Q: The target is a PWI domain-containing protein from Pentapetalae. Which part of its surface does this 91-residue minibinder cover?

Target: MGSELRTWVSDKLMSLLGYSQSTVVSYVLNLAKKASSAANLSNQLVDDMGMSSSSETIVFAQEIFARVECKTTGTNLYLQQEREATMLARKQKA

Starting binder: SIREKYKKEILELKKELKELAKEAKEEDPERKELYEKIEKLIDKQIKDAENGIFTVKDFIKAQFLVAQLPPKQEEMRKKRVEILDRFEKLQ

Predicted starting complex, target first:
């Protein structure tokens, strides 16, 4: 489940910072899971975690947020959305 | 105790990070604002640590700060690697 995502995040951190550790990867992923938006994640990385306020950091936050949202909510959210759409279609009968 | 040695070592690492940020300002003045930001952020962590406040967030944040220092000179690069390695061993 998280192996490919963790490897991808680790590779991105290495590219951006020249450094990566499993605990840092886990913390960044947890921030992304809790973030309300990619912008919120970017702000946390810059303001609270001390990353450079560069376009690379913003893109990093966008990519992590999208992949984490897809991974953690994509399967469940997708299934929920399909169930809701199916139920809505049945109720509307239109 | 062992836990107190751990906290003492973390505080020392943060002070070393501050000194590296000062050195980075002298070696790479083009990014002076970045290094001043790093120094300010680590000063807050040092103050917190001296008051007994040690958090996982601050520990990871310190690693992010160290990782952003430039490896422009071999001595600076060695100090950066040493500090990152010591943080990793303390996790």
């Amino acid at each position: 489940m998280g192996s490919e995502l963790r490897t991808w995040v680790s590779d991105k951190l290495m590219s951006l910072l020249g450094y990566s550790q499993s605990t840092v990867v886990s913390y960044v992923l947890n921030l992304a899971k809790k973030a309300s938006s990619a912008a919120n994640l970017s702000n946390q990385l810059v303001d609270d975690m001390g990353m450079s306020s560069s376009s690379e950091t913003i893109v990093f936050a966008q990519e992590i947020f999208a992949r984490v949202e897809c991974k953690t909510t994509g399967t469940n959210l997708y299934l929920q959305q399909e169930r809701e759409a199916t139920m809505l279609a049945r109720k509307q009968k239109a | 105790s062992i836990r107190e040695k751990y906290k003492k070592e973390i505080l020392e690492l943060k002070k070393e990070l501050k000194e590296l940020a000062k050195e980075a300002k002298e070696e790479d003045p083009e990014r002076k604002e970045l290094y001043e930001k790093i120094e300010k952020l680590i000063d807050k962590q040092i103050k917190d640590a001296e008051n007994g406040i040690f958090t996982v967030k601050d520990f990871i944040k310190a690693q992010f700060l160290v990782a952003q220092l430039p490896p422009k000179q071999e001595e600076m690069r060695k100090k950066r690697v040493e500090i990152l390695d010591r943080f990793e061993k303390l996790q």

A: A hydrophobic patch formed by the target's Leu13, Leu17, Val24, Tyr27, Val28, Met49 and Met51, bordered by Asp48 and the stretch from Tyr19 to Thr23. The binder meets it mainly with helices 3 and 4. All structures and binding outcomes here are computed, not measured.

Q: What does Lys57→Arg + Lys61→Pro + Gln63→Ala do to the binder?

A: The modelled interaction gets weaker, with no reliable pose. Both helix 3 lysines originally engage target Asp48, and Gln63 hydrogen-bonds to target Tyr19. Proline may distort the helix, though its effect is not isolated.

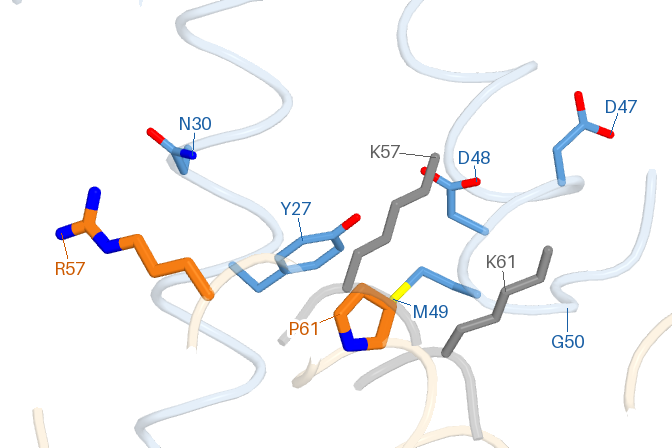
Lys61→Pro and Lys57→Arg near target Asp48 and Met49, with old side chains gray, new ones orange and target residues blue. Only one of the repeated predictions is pictured each time, with dashes for its possible hydrogen bonds; the text counts only contacts that most of the models share.

Q: And Gln68→Ala + Gln91→Lys?

A: This is a poorer predicted binder, and its placement is uncertain. Gln68 normally hydrogen-bonds to the target's Gly50 backbone, which alanine's side chain cannot do, while the terminal Gln91 bonds to target Thr23.

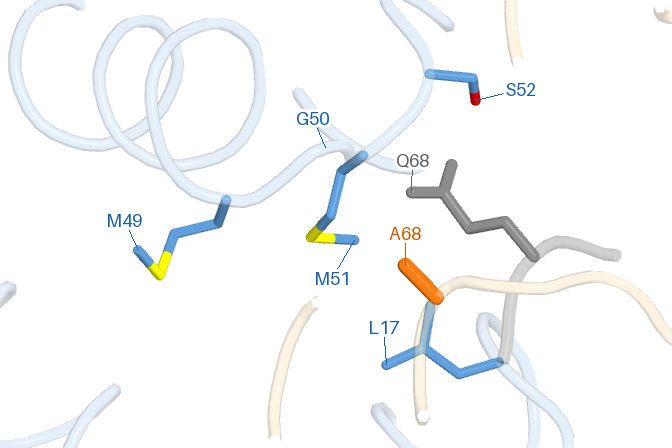
Gln68→Ala beside target Gly50 and Met51.

Q: What about Leu41→Gly + Lys61→Arg + Glu88→Lys?

A: Predicted binding is about unchanged, so the starting design remains the parent sequence. Position 41 in helix 2 has no steady target contact. Arg61 preserves lysine's hydrogen bond to the target's Asp48 backbone. Lys88 still touches target Gln21 but loses the hydrogen bond.

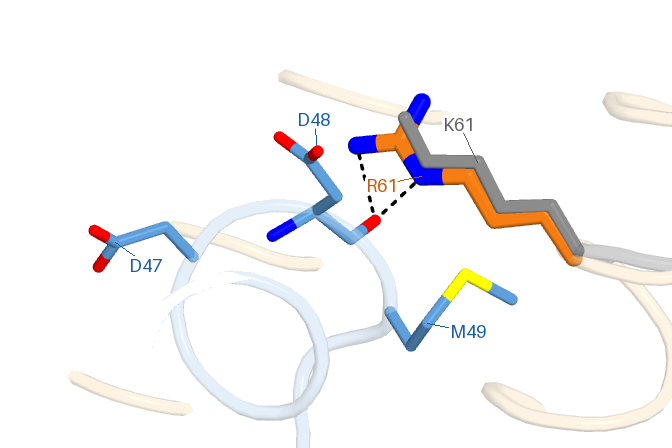
Lys61→Arg near target Asp48 and Met49, with the old binder overlaid on the new pose.

Q: How does Lys37→Phe + Lys61→Met fare?

A: The modelled interaction weakens, and no dependable pose emerges. Lys37 in helix 2 only grazes target Gly50 and Met51. Methionine cannot donate Lys61's hydrogen bond to target Asp48, which may contribute.

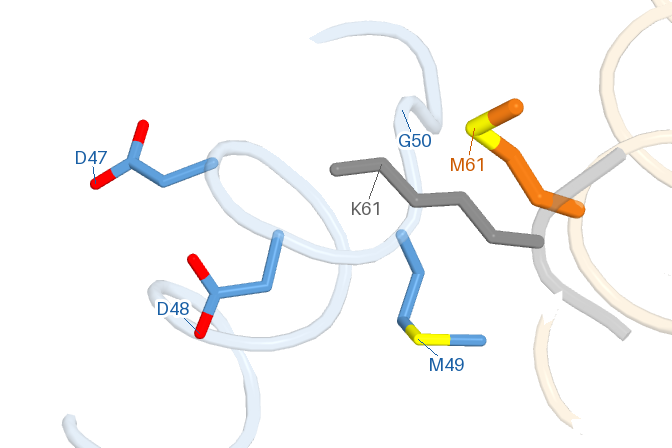
Lys61→Met near target Asp48 and Met49, overlaid on the earlier pose.

Q: Gln63→Glu + Glu88→Gln + Gln91→Asp?

A: A poorer predicted binder results, without a clear docking position. The original residues hydrogen-bond to target Tyr19, Gln21 and Thr23, respectively. A charge at 63, beside the target's hydrophobic Val24, could be costly.

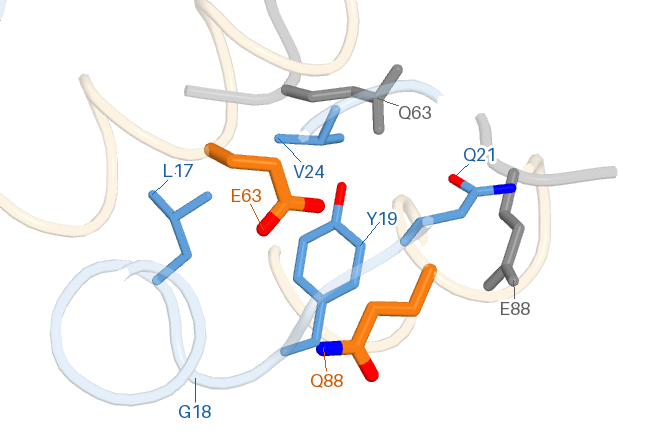
Gln63→Glu and Glu88→Gln near target Tyr19, Gln21 and Val24.

Q: What happens with Ile60→Leu + Leu65→Val?

A: The modelled interaction is weaker and the pose unresolved. In the parent sequence, Ile60 rests against target Tyr27 and Met49, and Leu65 against Gly50. Both substitutions stay hydrophobic, so side-chain shape may matter.

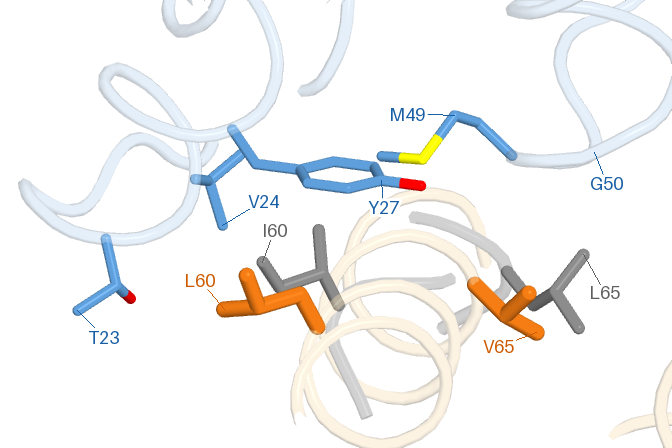
Ile60→Leu and Leu65→Val against target Tyr27, Met49 and Gly50.

Q: And Ala24→Gly + Lys57→Pro + Phe64→Leu?

A: This mutant is a poorer predicted binder that cannot be placed reliably. The binder's Ala24 lies off the interface, but Phe64 spans target Leu13, Leu17, Val24, Val28, Met49 and Met51. Leucine may underfill that pocket, while glycine and proline can destabilize helices.

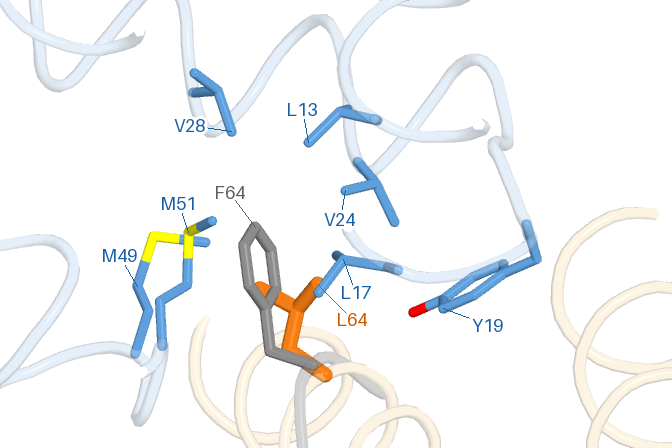
Phe64→Leu among target Leu13, Leu17, Val24 and Met49.

Q: What about Gln63→Phe + Arg80→Ile?

A: The modelled interaction gets much stronger, and this becomes the parent sequence. Gln63 touched target Tyr19 and Val24; Phe63 also reaches Leu17 and Ser20, and hydrogen-bonds to Tyr19 through its own backbone. In helix 4, Ile80 trades arginine's bond to the target's Leu17 backbone for packing against Tyr19. Binder Glu88 gains a bond to the target's Thr23 backbone, although Lys57 loses its salt bridge to target Asp48. Burying more nonpolar surface plausibly explains the gain, which belongs to the pair.

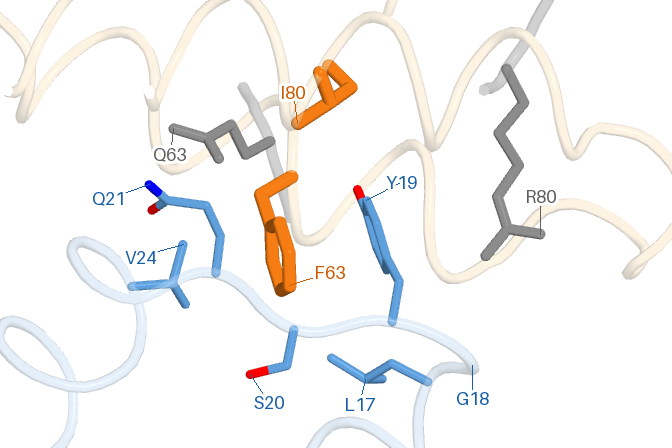
Gln63→Phe and Arg80→Ile around target Leu17, Tyr19 and Val24.

Q: From there, Lys57→Arg + Ile60→Val + Glu74→Ala?

A: It is a better predicted binder, and all three substitutions carry into the new parent sequence. Arg57 stays against target Tyr27 and restores the Asp48 salt bridge. Val60 keeps target Tyr27 and Met49 and adds Val24. Position 74 has no steady contact. Binder Phe64 picks up target Leu13 and Val28, so the smaller valine may let helix 3 settle closer.

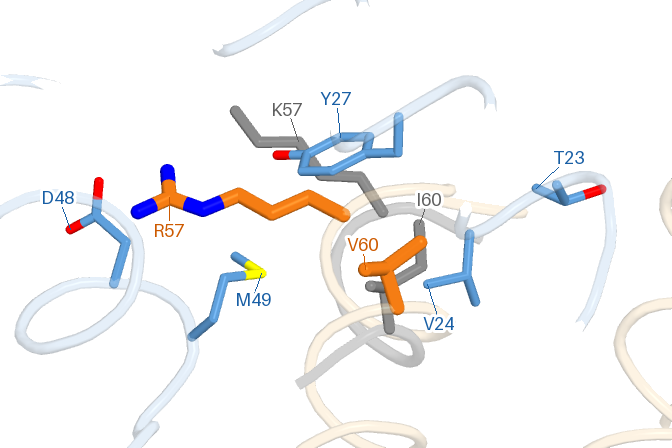
Ile60→Val and Lys57→Arg beside target Val24, Tyr27 and Asp48.

Q: How about Lys14→Leu + Arg57→Glu + Phe63→Gln?

A: The modelled interaction becomes far weaker. Binder position 14 stays off the interface. Glu57 loses the salt bridge and presents a like charge to target Asp48. Gln63 no longer packs against target Tyr19, Ser20 or Val24, and binder Phe64 loses target Leu13 and Val28, suggesting a looser hydrophobic core.

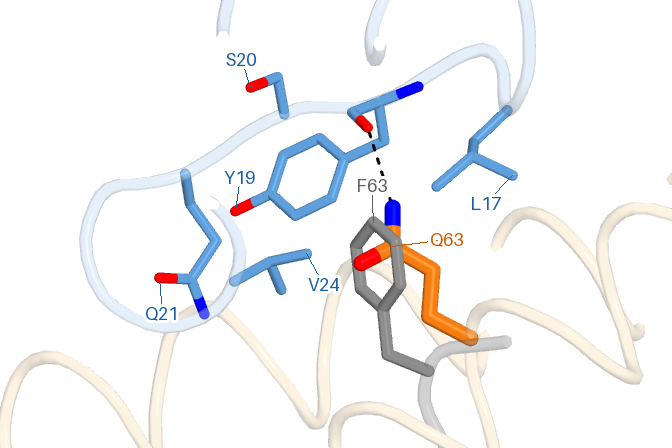
Phe63→Gln near target Leu17, Tyr19 and Val24.

Q: Val66→Arg + Phe87→Met?

A: A much poorer predicted binder. Val66 only brushes target Tyr19, whereas arginine hydrogen-bonds to the Leu17 backbone. However, Met87 gives up phenylalanine's contact with target Thr23, and binder Phe63, Phe64 and Arg77 each lose an interaction. The new bond apparently cannot offset the rearrangement.

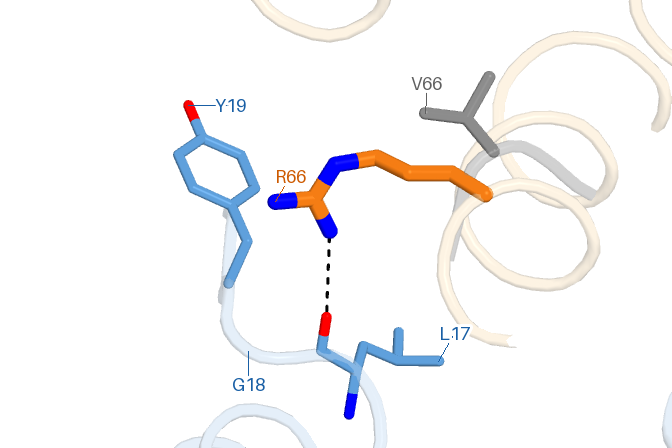
Val66→Arg beside target Leu17 and Tyr19.

Q: What follows from Arg57→Thr + Val60→Thr + Phe64→Asn?

A: The modelled interaction weakens sharply, leaving no trustworthy pose. Threonine cannot form Arg57's salt bridge, and polar groups at 60 and 64 probably suit the patch around target Val24 and Met49 badly.

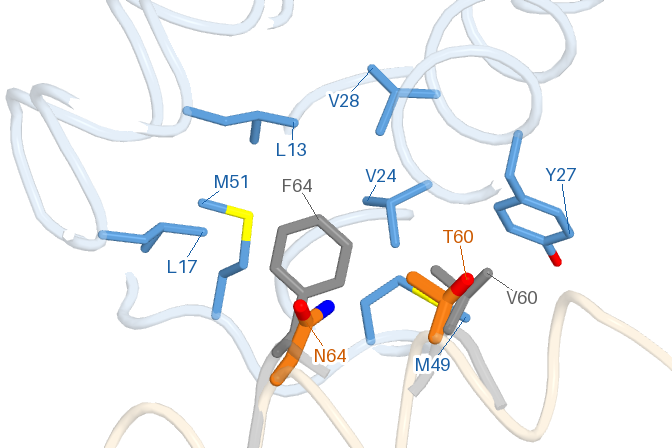
Phe64→Asn and Val60→Thr near target Val24, Tyr27 and Met49, overlaid on the earlier pose.

Q: And Arg57→Lys + Phe63→Tyr + Ile80→Gln?

A: This mutant is a far poorer predicted binder. Tyr63 retains phenylalanine's contacts and adds a hydrogen bond to the target's Tyr19 backbone. But Lys57 lacks the bridge to target Asp48, and Gln80 loses isoleucine's packing on Tyr19. Those losses seem the likelier causes.

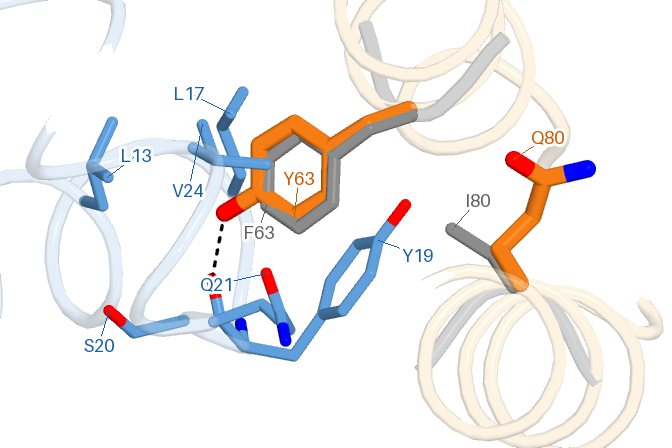
Phe63→Tyr and Ile80→Gln around target Leu17 and Tyr19.

Q: What about Lys61→Asn + Phe63→Tyr + Phe64→Ile?

A: Much weaker, as modelled. Asn61 still touches target Met49, and Tyr63 keeps most of its neighbors. Ile64 reaches only target Met49 and Met51, leaving Leu13, Leu17, Val24 and Val28, so an underfilled pocket is a plausible cause.

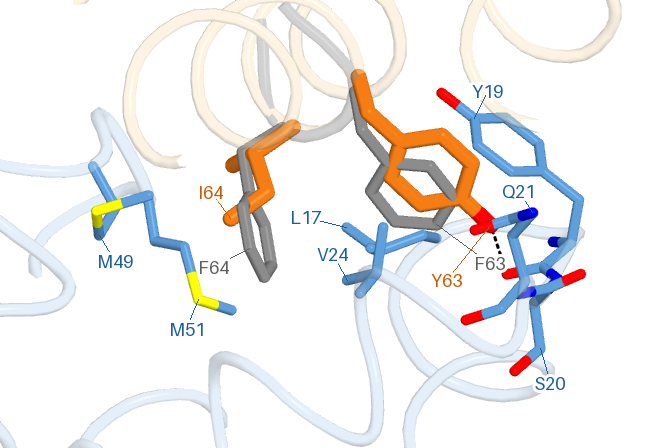
Phe63→Tyr and Phe64→Ile near target Tyr19, Val24 and Met49.

Q: Lys61→Ile + Phe64→Met?

A: The result is a much poorer predicted binder with an uncertain pose. Lys61 in the parent sequence leans on target Met49. Methionine at 64 is hydrophobic but flexible, and may not fill the pocket as a flat ring does.

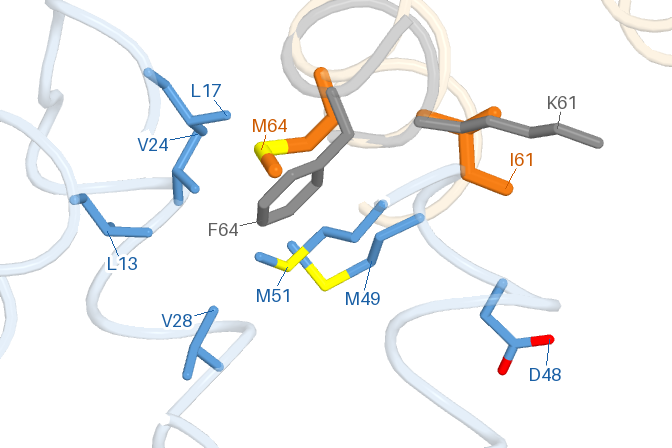
Phe64→Met and Lys61→Ile near target Leu17, Asp48 and Met49.

Q: How does Val60→Leu + Glu88→His do?

A: The modelled interaction gets far weaker, and docking is unclear. Leucine may crowd valine's niche among target Val24, Tyr27 and Met49. Glu88 in the parent sequence hydrogen-bonds to target Gln21, Ser22 and Thr23, a network histidine is unlikely to reproduce.

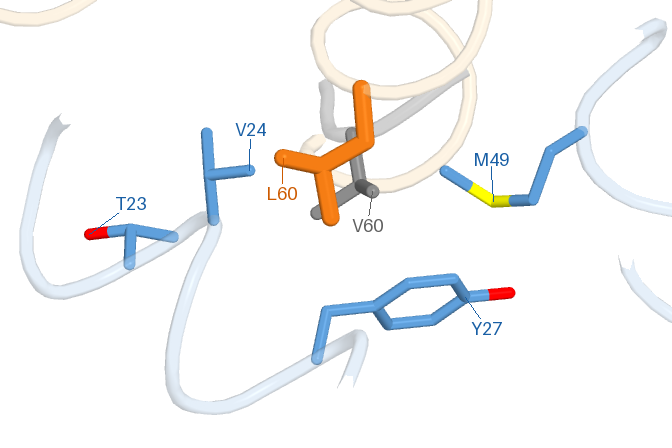
Val60→Leu among target Val24, Tyr27 and Met49.

Q: And Leu84→Phe + Glu88→Lys?

A: It makes a far poorer predicted binder. Phe84 loses leucine's packing against target Gln21 and Thr23, and Lys88 bonds only to Thr23. Lysine was tolerated at 88 in an earlier mutant, but glutamate had fewer partners to lose there.

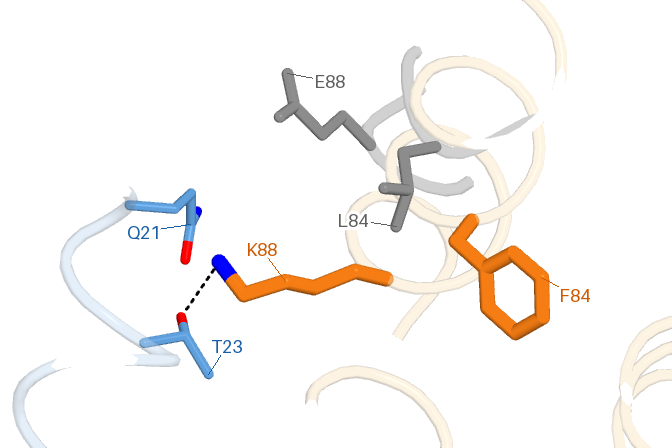
Glu88→Lys and Leu84→Phe near target Gln21 and Thr23, with the old binder overlaid on the new pose.

Q: What about Phe64→Tyr + Arg77→Glu + Leu84→Lys?

A: The modelled interaction is greatly weakened, with no convincing pose. Tyrosine would bring a hydroxyl into Phe64's hydrophobic pocket. The other substitutions alter charge along helix 4, where Arg77 rests on target Tyr19 and Leu84 on Gln21 and Thr23.

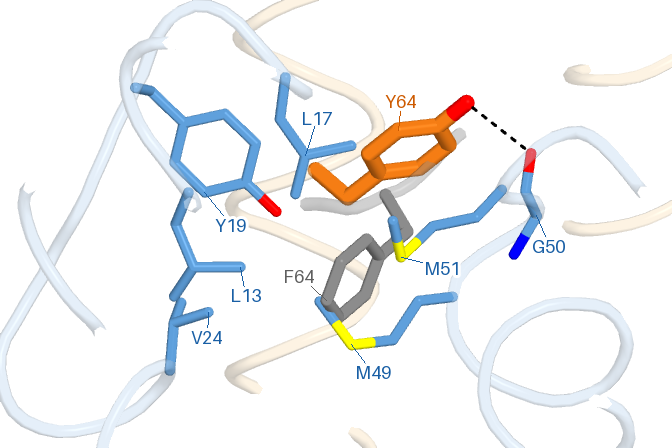
Phe64→Tyr among target Leu13, Leu17, Val24 and Met49.

Q: Val60→Trp + Ala67→Leu + Leu84→Asn?

A: This is a much poorer predicted binder, and its position cannot be pinned down. Val60 lies against target Tyr27 and Ala67 against Leu17, so larger residues may clash. Asn84 offers less nonpolar surface to target Gln21 and Thr23.

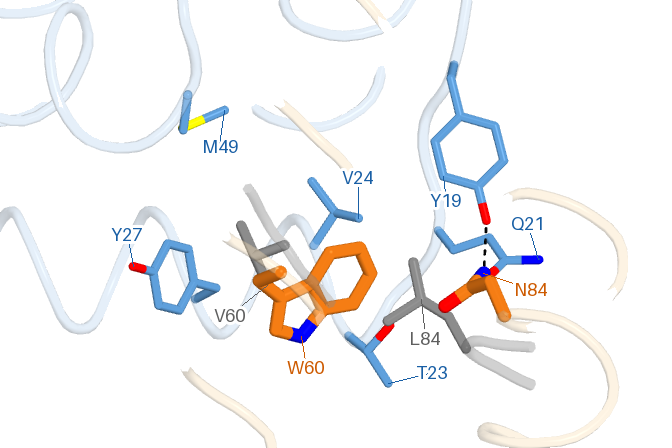
Val60→Trp and Leu84→Asn near target Gln21, Thr23 and Tyr27.

Q: Which design is best overall?

A: The one carrying Lys57→Arg + Ile60→Val + Gln63→Phe + Glu74→Ala + Arg80→Ile. It is a far better predicted binder than the start, with a confidently modelled interface.

Final binder: SIREKYKKEILELKKELKELAKEAKEEDPERKELYEKIEKLIDKQIKDAENGIFTVRDFVKAFFLVAQLPPKQAEMRKKIVEILDRFEKLQ

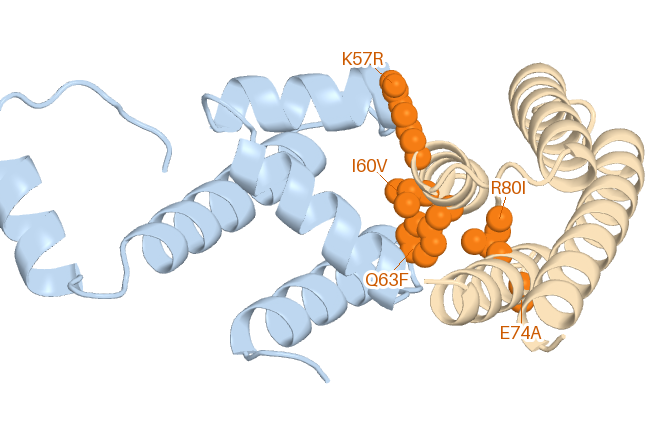
The final complex, with the target pale blue, the binder pale orange and changed side chains as orange spheres.

Q: What does this target want from a binder?

A: The predictions favor a hydrophobic center on helix 3: Phe64 in the pocket between target Leu17 and Met49, Phe63 against Tyr19 and Val24, and compact Val60 and Ala67 alongside. On helix 4, they favor nonpolar Ile80 on target Tyr19, with Leu84 and Phe87 by Thr23. At the edges, they favor Arg57 pairing with target Asp48 and Glu88 hydrogen-bonding to Gln21, Ser22 and Thr23.

They disfavor proline in helix 3, negative charge at 57, bulky or polar residues at 60, and every replacement tried for Phe64. Because substitutions always come in groups, these preferences for individual positions remain inferences.